A helical lysine sits at the centre of this site on chicken Rho GTPase-activating protein 19 (ARHGAP19), where two tryptophans and an aspartate of the starting antibody Fv rest against it.

Target: MSLKRKEKGVVFGSPLTEEGIAQVSQLIEYLHKNLRAEGLFRVPGNSIRQQILKDALNSGTDIDLDSGEFHSNDVATLLKMFLGELPEPLLTHKHFHAHLKIADLTLFDEKGNKTSTPDKERQIEALQLLFLILPAPNRSLLKLLLDLLYQTAKKQDKNKMSAHNLALMFAPHILWPRNVTANDLQENITKLNNGVTFMIKHSQKLF

Starting Fv: VH: EVQLVQSGAEVKKPGESLKISCKGSGYSFTEFWIEWVRQMPGKGLEWMGEIWPDDSDTKYEKNFKGQVTISADKSISTAYLQWSSLKASDTAMYYCARQEWDYYFDYWGQGTLVTVSS VL: EIVLTQSPGTLSLSPGERATLSCRSSQSLVYLEGNTHLHWYQQKPGQAPRLLIYEVSNSFSGIPDRFSGSGSGTDFTLTISRLEPEDFAVYYCMQGTHYPLTFGGGTKVEIK

Here is the predicted structure of the unmutated complex.
């Protein structure tokens, strides 16, 4: 990847570009080779090593992630930091309330009462449409991210991270409202977590 | 109608090989784990392992690892449980079941009775 | 590894009586916030098990209202409010919170 070896502008905290996706894709590729790490994405990495990686990605410095100098938790934490430091969430401010409504699409029982069980077909259809209207860079990175989290959840027997656990760790880094209030976040966090859980479980049908 | 239909009862001698099957219908076979569960005569249920049929990602309970092989052929919506050399202690009822992501087994096969005797 | 201990081993009751079945886990079945994958299955003689209750207290599709589940952490209960003749069977709890997946030893509900 020639972009990793060339001096480019700041990647962290900047709007998402194809160059930023290329840089972050190297982190994602490394993590695909390290899915068995216990507590991946939950256990924090070392802050000094993370800053070294962050500075290197921002300067275009070539780093060998397989050198043994870095731990998978360093790389996993850095991926979350990248997503959370975007000027706008990966799923965009515009669609925040749409995601709440989609997560609330649940089945009804034989008596006509609403249940807590997701309406799988309706949620998949709605998410497919919503993802199609994302900016192209956002949609591309989202696919890479959800594929990674899907495969991480499949290795739950080794890493102890279910799809729900991964959603708890990632939802605040990929979706937040433009006008954040403590009440809005607290009232909606369960729905957001359920929505991201659903995206992880069904990611292969969403793209 | 979701169904898991297992192959018929087997009577075998120690040292023989065996492959039993579990065919899923009425749902998207590649979107669910297939579980294998052993029940020895008069005993309870034991989880043996599972397979994700889309990519054959397979997990084993530690005492069954190396003792059986779990496989799948997604083109015919079928999972398999296989022994290379049966022992008398393998005499049991074997069930398949499916699981999405919520870690409960919602539908079960009818069972395959395997009898291993000399 | 999670050991599920069911009690009693055998419960002898008459039709119309209330059955209370216990399942105790060797460790908490709560991992992180809110995930309790404790399930109940019924097995009648000569038949495959079938799902009754999933995630502690949710009735599976088509299961009669007389079956209910409760509990938290390490202690769980299946209740049959009024036994019907078809309810005489063996009942198993299962946990899916921790690998390997494990079943309880079963409680046989039999006619007195």
């Amino acid at each position: 990847m020639s972009l990793k070896r060339k001096e480019k502008g700041v990647v962290f905290g900047s709007p998402l570009t194809e160059e930023g996706i290329a840089q972050v894709s190297q982190l994602i590729e490394y993590l695909h080779k390290n899915l068995r790490a216990e507590g991946l994405f939950r256990v924090p990495g070392n802050s000094i090593r993370q800053q070294i990686l962050k500075d290197a990605l921002n300067s275009g410095t070539d780093i060998d992630l397989d050198s043994g100098e870095f731990h998978s938790n360093d790389v996993a934490t850095l991926l979350k930091m990248f997503l959370g430091e975007l000027p706008e969430p990966l799923l965009t401010h515009k669609h925040f309330h749409a995601h709440l409504k989609i997560a609330d699409l649940t089945l009804f029982d034989e008596k006509g009462n609403k249940t807590s069980t997701p309406d799988k077909e309706r949620q998949i259809e709605a998410l497919q449409l919503l993802f199609l209207i994302l900016p192209a860079p956002n949609r591309s990175l989202l696919k890479l991210l959800l594929d990674l989290l899907y495969q991480t959840a499949k290795k739950q027997d080794k890493n102890k991270m279910s799809a729900h656990n991964l959603a708890l760790m990632f939802a605040p880094h990929i979706l937040w409202p433009r006008n954040v209030t403590a009440n809005d976040l607290q009232e909606n966090i369960t729905k957001l977590n359920n929505g991201v859980t659903f995206m992880i479980k069904h990611s292969q049908k969403l793209f | 109608e979701v169904q898991l239909v297992q192959s018929g009862a087997e009577v075998k001698k120690p040292g023989e090989s065996l492959k039993i099957s579990c065919k899923g219908s009425g749902y998207s076979f590649t979107e669910f784990w297939i579980e294998w569960v052993r029940q020895m005569p008069g005993k309870g249920l034991e989880w043996m392992g599972e397979i994700w049929p889309d990519d054959s990602d397979t997990k084993y309970e530690k005492n069954f690892k190396g003792q059986v092989t779990i496989s799948a052929d997604k083109s015919i919506s079928t999972a398999y449980l296989q022994w290379s050399s049966l022992k008398a202690s393998d005499t049991a009822m074997y069930y398949c079941a499916r699981q999405e992501w919520d870690y409960y087994f919602d539908y079960w096969g009818q069972g395959t009775l395997v009898t291993v005797s000399s | 590894e999670i050991v599920l201990t069911q009690s009693p081993g055998t419960l002898s009751l008459s039709p119309g009586e209330r059955a209370t079945l216990s399942c105790r886990s060797s460790q908490s079945l709560v991992y992180l916030e809110g995930n309790t994958h404790l399930h109940w299955y019924q097995q009648k003689p000569g038949q495959a098990p079938r799902l009754l209750i999933y995630e502690v207290s949710n009735s599976f599709s088509g299961i009669p209202d007389r079956f209910s589940g409760s509990g938290s952490g390490t202690d769980f209960t299946l209740t049959i409010s009024r036994l019907e003749p078809e309810d005489f069977a063996v009942y198993y709890c299962m946990q899916g919170t921790h690998y390997p997946l494990t079943f309880g030893g079963g409680t046989k509900v039999e006619i007195k």

Nothing here is measured; every structure and outcome is a computed prediction. Numbering is sequential along each chain, which makes that lysine K154. Antibody residues are marked heavy-chain or light-chain, and unmarked residues belong to the target.

## Variant 1

Light-chain N35 grazes H164, and light-chain T97 grazes Q156. How does predicted affinity change with light-chain N35Q/T97G?

Result: It falls sharply, and no reliable pose emerges. Such faint contacts do not explain the loss, though a longer amide or a flexible glycine may unsettle the loops.

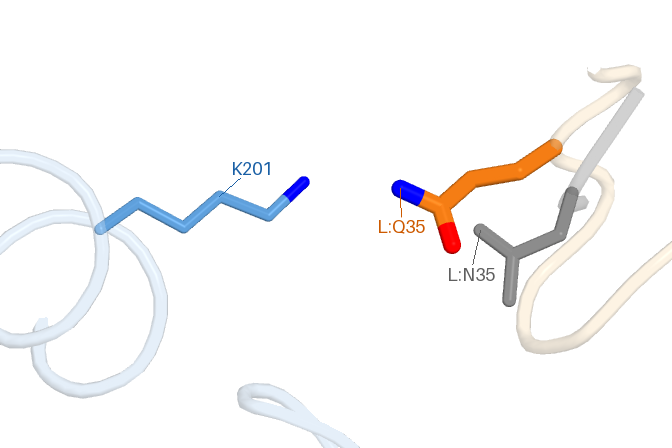
Light-chain N35Q with target K201, the old binder laid onto the new pose; close-ups show old side chains in gray, new ones in orange and target residues in blue. Each close-up shows one of several predicted models, with close polar atoms joined by dashes; only those that persist from model to model count as bonds in the text.

## Variant 2

Light-chain E55, in CDR-L2, makes no consistent target contact. Is light-chain E55M predicted to bind more strongly than the starting design?

Result: No, far more weakly, and its placement is uncertain. The contacts offer no explanation for the cost of trading this acid for a hydrophobic side chain.

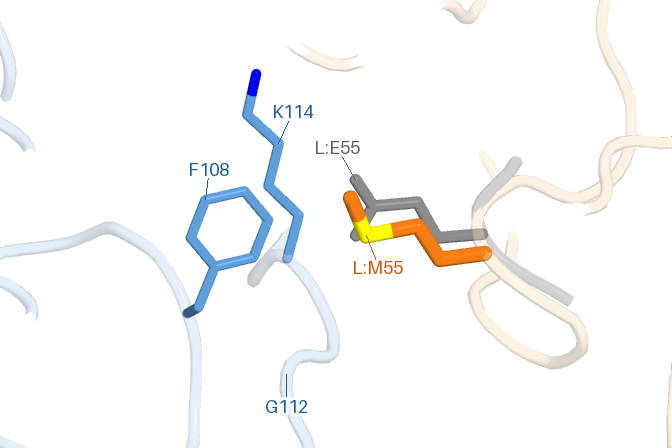
Light-chain E55M with target F108, G112 and K114.

## Variant 3

Heavy-chain W52 hydrogen-bonds to Y150 and lies against K154. Heavy-chain W101, in CDR-H3, nestles among Y150, A153, K154 and K201 and bonds to the K201 backbone. How does binding shift, if at all, with heavy-chain W52F/W101E?

Result: Predicted binding shifts far downward, with no dependable pose. Phenylalanine cannot donate the indole's hydrogen bond, and glutamate lacks its broad nonpolar face. Either loss could be responsible.

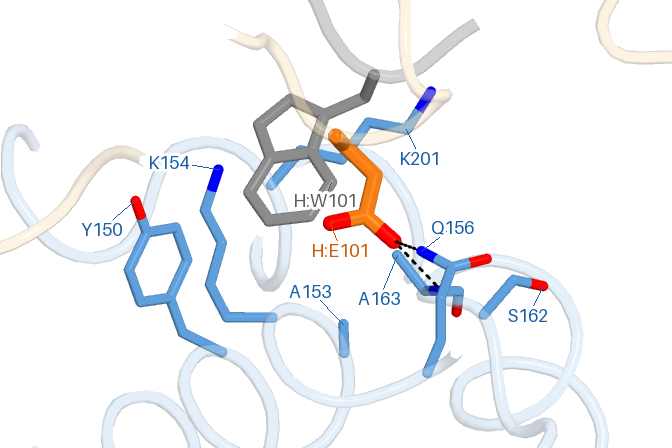
Heavy-chain W101E with target Y150, A153, K154 and K201.

## Variant 4

Heavy-chain E31, in CDR-H1, forms salt bridges with K120 and K205, while heavy-chain W52, in CDR-H2, touches Y150 and K154. What effect does heavy-chain E31S/W52Y have on affinity?

Result: Predicted affinity increases greatly, and both replacements carry forward. In a shifted pose, the serine hydrogen-bonds to Q151 and Q204 and sits against Y150, with a backbone hydrogen bond there too. The tyrosine bonds to Q151 and lies along K154 and K155. Heavy-chain D55 switches its salt bridge from K154 to K155, and heavy-chain D57 gains one with K158. Smaller, hydroxyl-bearing side chains may fit this helix more closely, though their contributions cannot be separated.

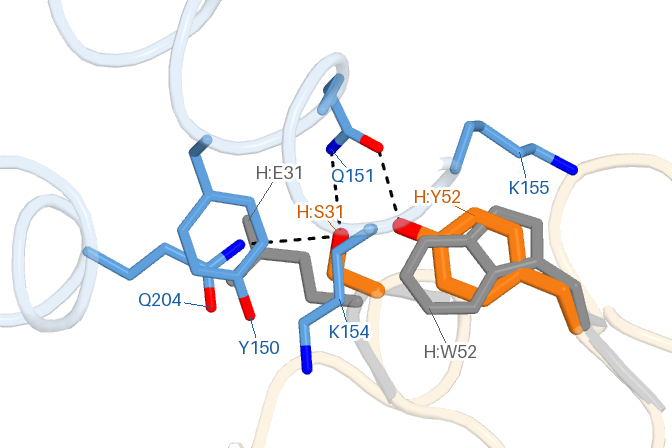
Heavy-chain E31S/W52Y with target Y150, Q151, K154, K155 and Q204, the old binder laid onto the new pose.

## Variant 5

Heavy-chain S31 engages Y150, Q151 and Q204, and heavy-chain D102 pairs with K201. Does heavy-chain S31E/D102W help, harm or preserve binding?

Result: Predicted binding suffers badly, and the complex cannot be modelled with confidence. Glutamate may crowd the serine's niche, while tryptophan puts bulk where a salt bridge stood.

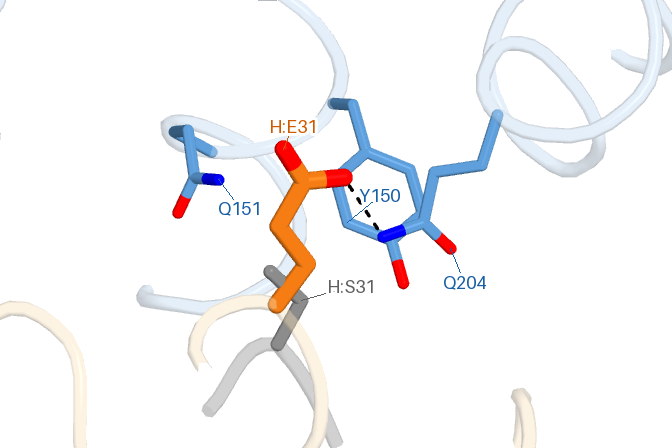
Heavy-chain S31E with target Y150, Q151 and Q204.

## Variant 6

Heavy-chain S31 has the same partners, and heavy-chain E100 makes a salt bridge with K120 and a backbone hydrogen bond to K154. Does heavy-chain S31E/E100Q retain, exceed or fall short of the binding of the best design so far?

Result: It is predicted to fall far short, without a trustworthy pose. A neutral amide cannot keep the salt bridge. The glutamate shared with variant 5 is also suspect, although neither variant isolates it.

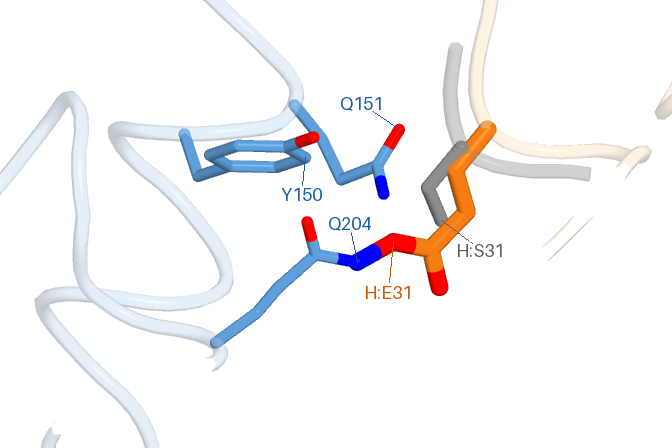
Heavy-chain S31E with target Y150, Q151 and Q204.

## Variant 7

Light-chain Y99, in CDR-L3, leans on D157. How does predicted affinity change with light-chain Y99N?

Result: It holds about steady, and the replacement is not kept. Asparagine makes no lasting contact. Elsewhere, heavy-chain Y103 gains a hydrogen bond to Q156, and heavy-chain E50 approaches the like-charged D157. The lost ring appears dispensable.

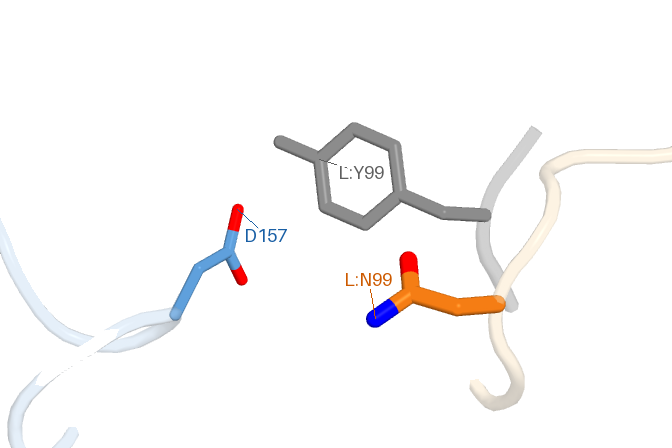
Light-chain Y99N with target D157.

## Variant 8

Light-chain H37, in CDR-L1, has no regular partner on the target. Is light-chain H37F a stronger binder than the best design so far?

Result: No, it is predicted to be roughly equivalent, so histidine stays. The phenyl ring only brushes Q156. Polar contacts form and break elsewhere, apparently with little net effect.

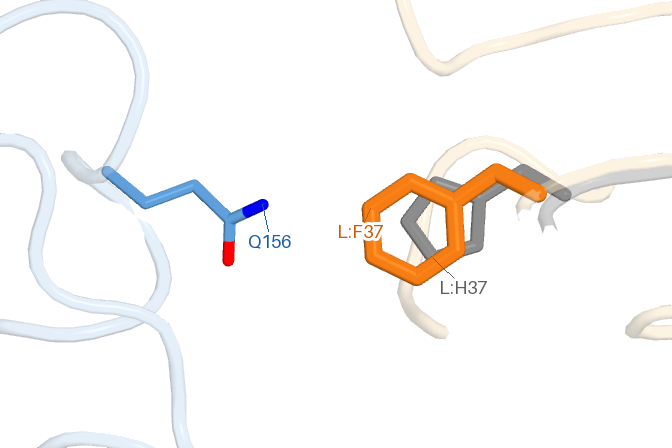
Light-chain H37F with target Q156.

## Variant 9

Light-chain E33, in the same loop, hydrogen-bonds to S162 and rests against H164. How does binding shift, if at all, with light-chain E33T?

Result: Predicted binding drops steeply, and the pose becomes uncertain. Short, branched threonine may fail to reach these partners or may alter the loop's shape.

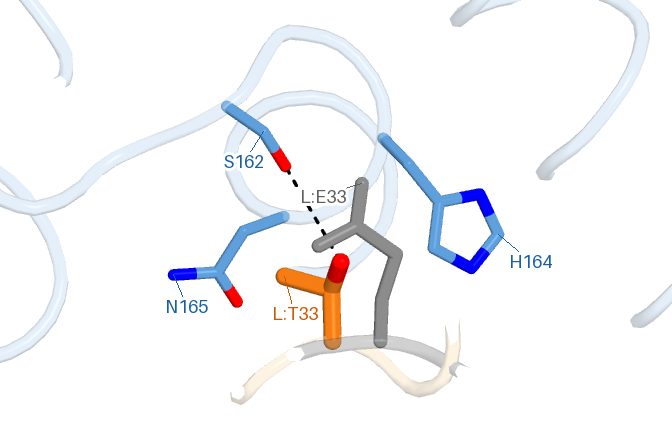
Light-chain E33T with target S162, H164 and N165.

## Variant 10

Light-chain H37 still lacks a consistent contact. What effect does light-chain H37Y have on affinity?

Result: Predicted affinity increases, and the replacement carries forward. Tyrosine hydrogen-bonds to Q156, while the backbone bond of heavy-chain S31 moves from Y150 to K154. Since phenylalanine brings no gain, the hydroxyl is the likely cause, reaching an amide that histidine seems too short to engage.

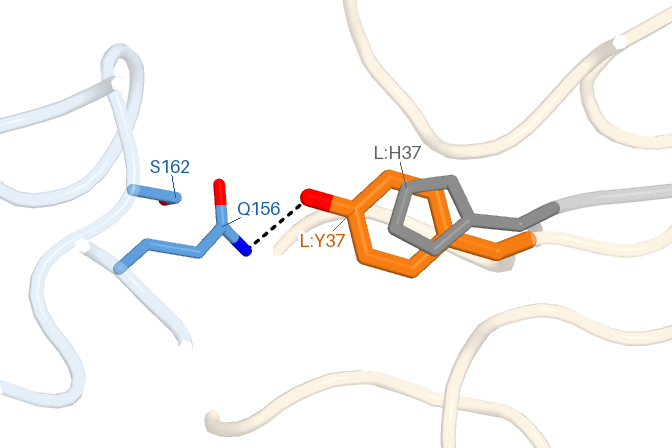
Light-chain H37Y with target Q156 and S162.

## Variant 11

Light-chain L32 skims R42, K160 and N165, and light-chain E33 now has no stable contact. Does light-chain L32T/E33L help, harm or preserve binding?

Result: Predicted binding suffers. Threonine meets R42 and makes a backbone hydrogen bond to N165, while leucine settles against N165 and L168. However, heavy-chain S31 loses its bond to Q204, and heavy-chain W101 its bond to the K201 backbone. The new packing may come at the heavy chain's expense.

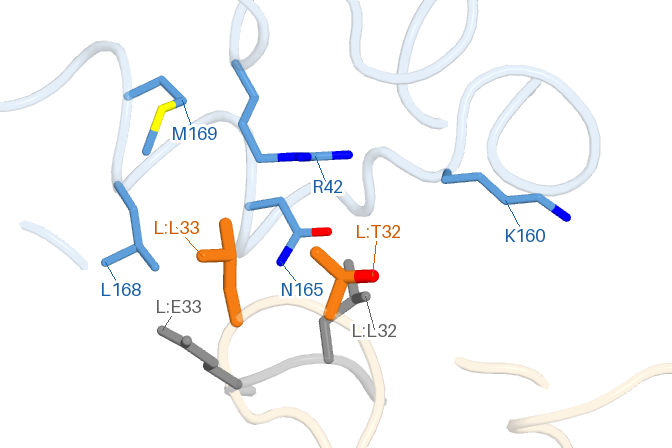
Light-chain L32T/E33L with target R42, K160, N165, L168 and M169.

## Variant 12

Heavy-chain F32, in CDR-H1, has no persistent contact, and light-chain L32 skims R42, K160 and N165. Does heavy-chain F32Y with light-chain L32S retain, exceed or fall short of the binding of the best design so far?

Result: It exceeds it in the prediction, and both replacements carry forward. The serine hydrogen-bonds to N165, and the tyrosine lightly touches Y150, K154 and Q204. Heavy-chain S31 returns to Y150, and heavy-chain W33 bonds to the K154 backbone. Serine plausibly suits its polar surroundings better than leucine, but either replacement could supply the gain.

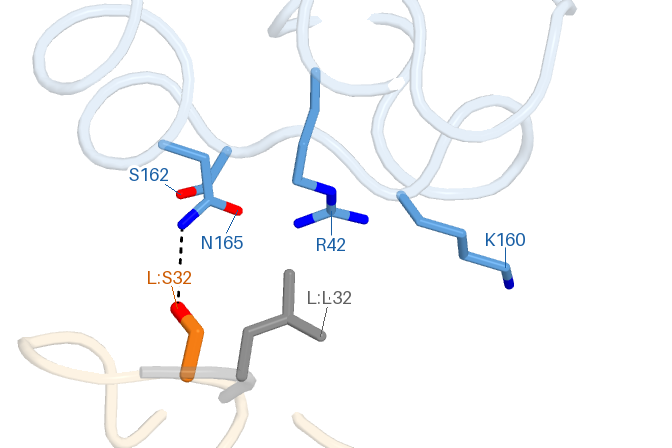
Light-chain L32S with target R42, K160, S162 and N165.

## Variant 13

In CDR-H3, heavy-chain D102 pairs with K201, and heavy-chain Y103 lies against Q156. How does predicted affinity change with heavy-chain D102E/Y103H?

Result: It falls. Glutamate keeps the salt bridge, but histidine finds no steady partner, the pose shifts, and light-chain Y31 also loses its packing against Q156. Less aromatic cover for Q156 is a plausible cause, though the longer acid may contribute.

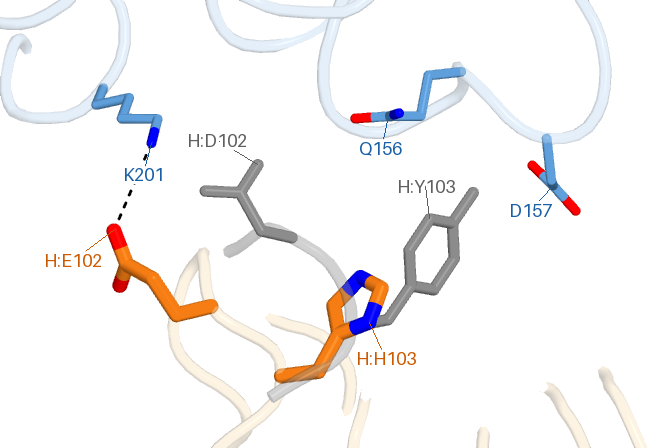
Heavy-chain D102E/Y103H with target Q156, D157 and K201.

## Variant 14

Heavy-chain Y52 bonds to Q151 and lines K154 and K155, while heavy-chain K59 forms a salt bridge with D157. Is heavy-chain Y52N/K59E a stronger binder than the best design so far?

Result: No, it is predicted to be far weaker, with no convincing pose. Asparagine offers the lysines no ring, and the reversed charge probably repels D157. Either could account for the decline.

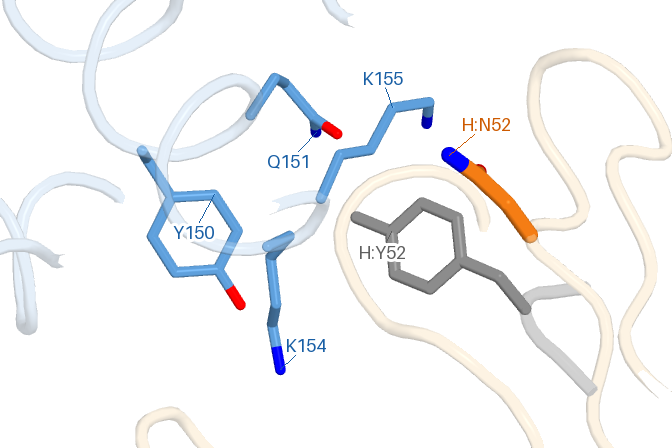
Heavy-chain Y52N with target Y150, Q151, K154 and K155.

## What the predictions favor

Variant 12 is the best design overall, with predicted binding far above the start. It carries heavy-chain E31S/F32Y/W52Y and light-chain L32S/H37Y.

Final Fv: VH: EVQLVQSGAEVKKPGESLKISCKGSGYSFTSYWIEWVRQMPGKGLEWMGEIYPDDSDTKYEKNFKGQVTISADKSISTAYLQWSSLKASDTAMYYCARQEWDYYFDYWGQGTLVTVSS VL: EIVLTQSPGTLSLSPGERATLSCRSSQSLVYSEGNTYLHWYQQKPGQAPRLLIYEVSNSFSGIPDRFSGSGSGTDFTLTISRLEPEDFAVYYCMQGTHYPLTFGGGTKVEIK

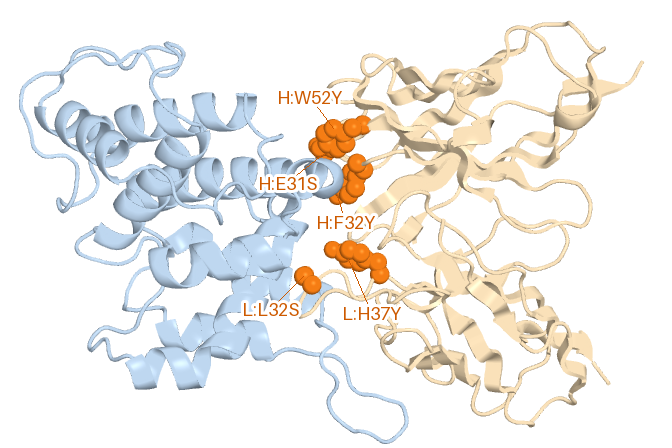
The whole final complex, with the target pale blue, the binder pale orange and side chains that differ from the start as orange spheres.

The predictions favor aromatic rings against the target's lysines, whose long stems offer nonpolar surface: heavy-chain W101 among Y150, K154 and K201, and heavy-chain Y52 along K154 and K155. Complementary charges surround this core, with acids at heavy-chain 55, 57, 100 and 102 facing K155, K158, K120 and K201, and heavy-chain K59 facing D157.

They also favor hydroxyls beside the target's amides: small serines at heavy-chain 31 and light-chain 32, near Q204 and N165, and a tyrosine at light-chain 37, which joins heavy-chain Y103 and light-chain Y31 around Q156. Among the gains, only light-chain H37Y is isolated.

They argue against light-chain E33T and light-chain E55M individually, and against light-chain N35Q/T97G as a pair, so a position with little contact is not necessarily free to change. With the caution due to paired replacements, they also suggest avoiding glutamate at heavy-chain 31, leucine at light-chain 33, loss of the central rings, and removal or reversal of the matched charges.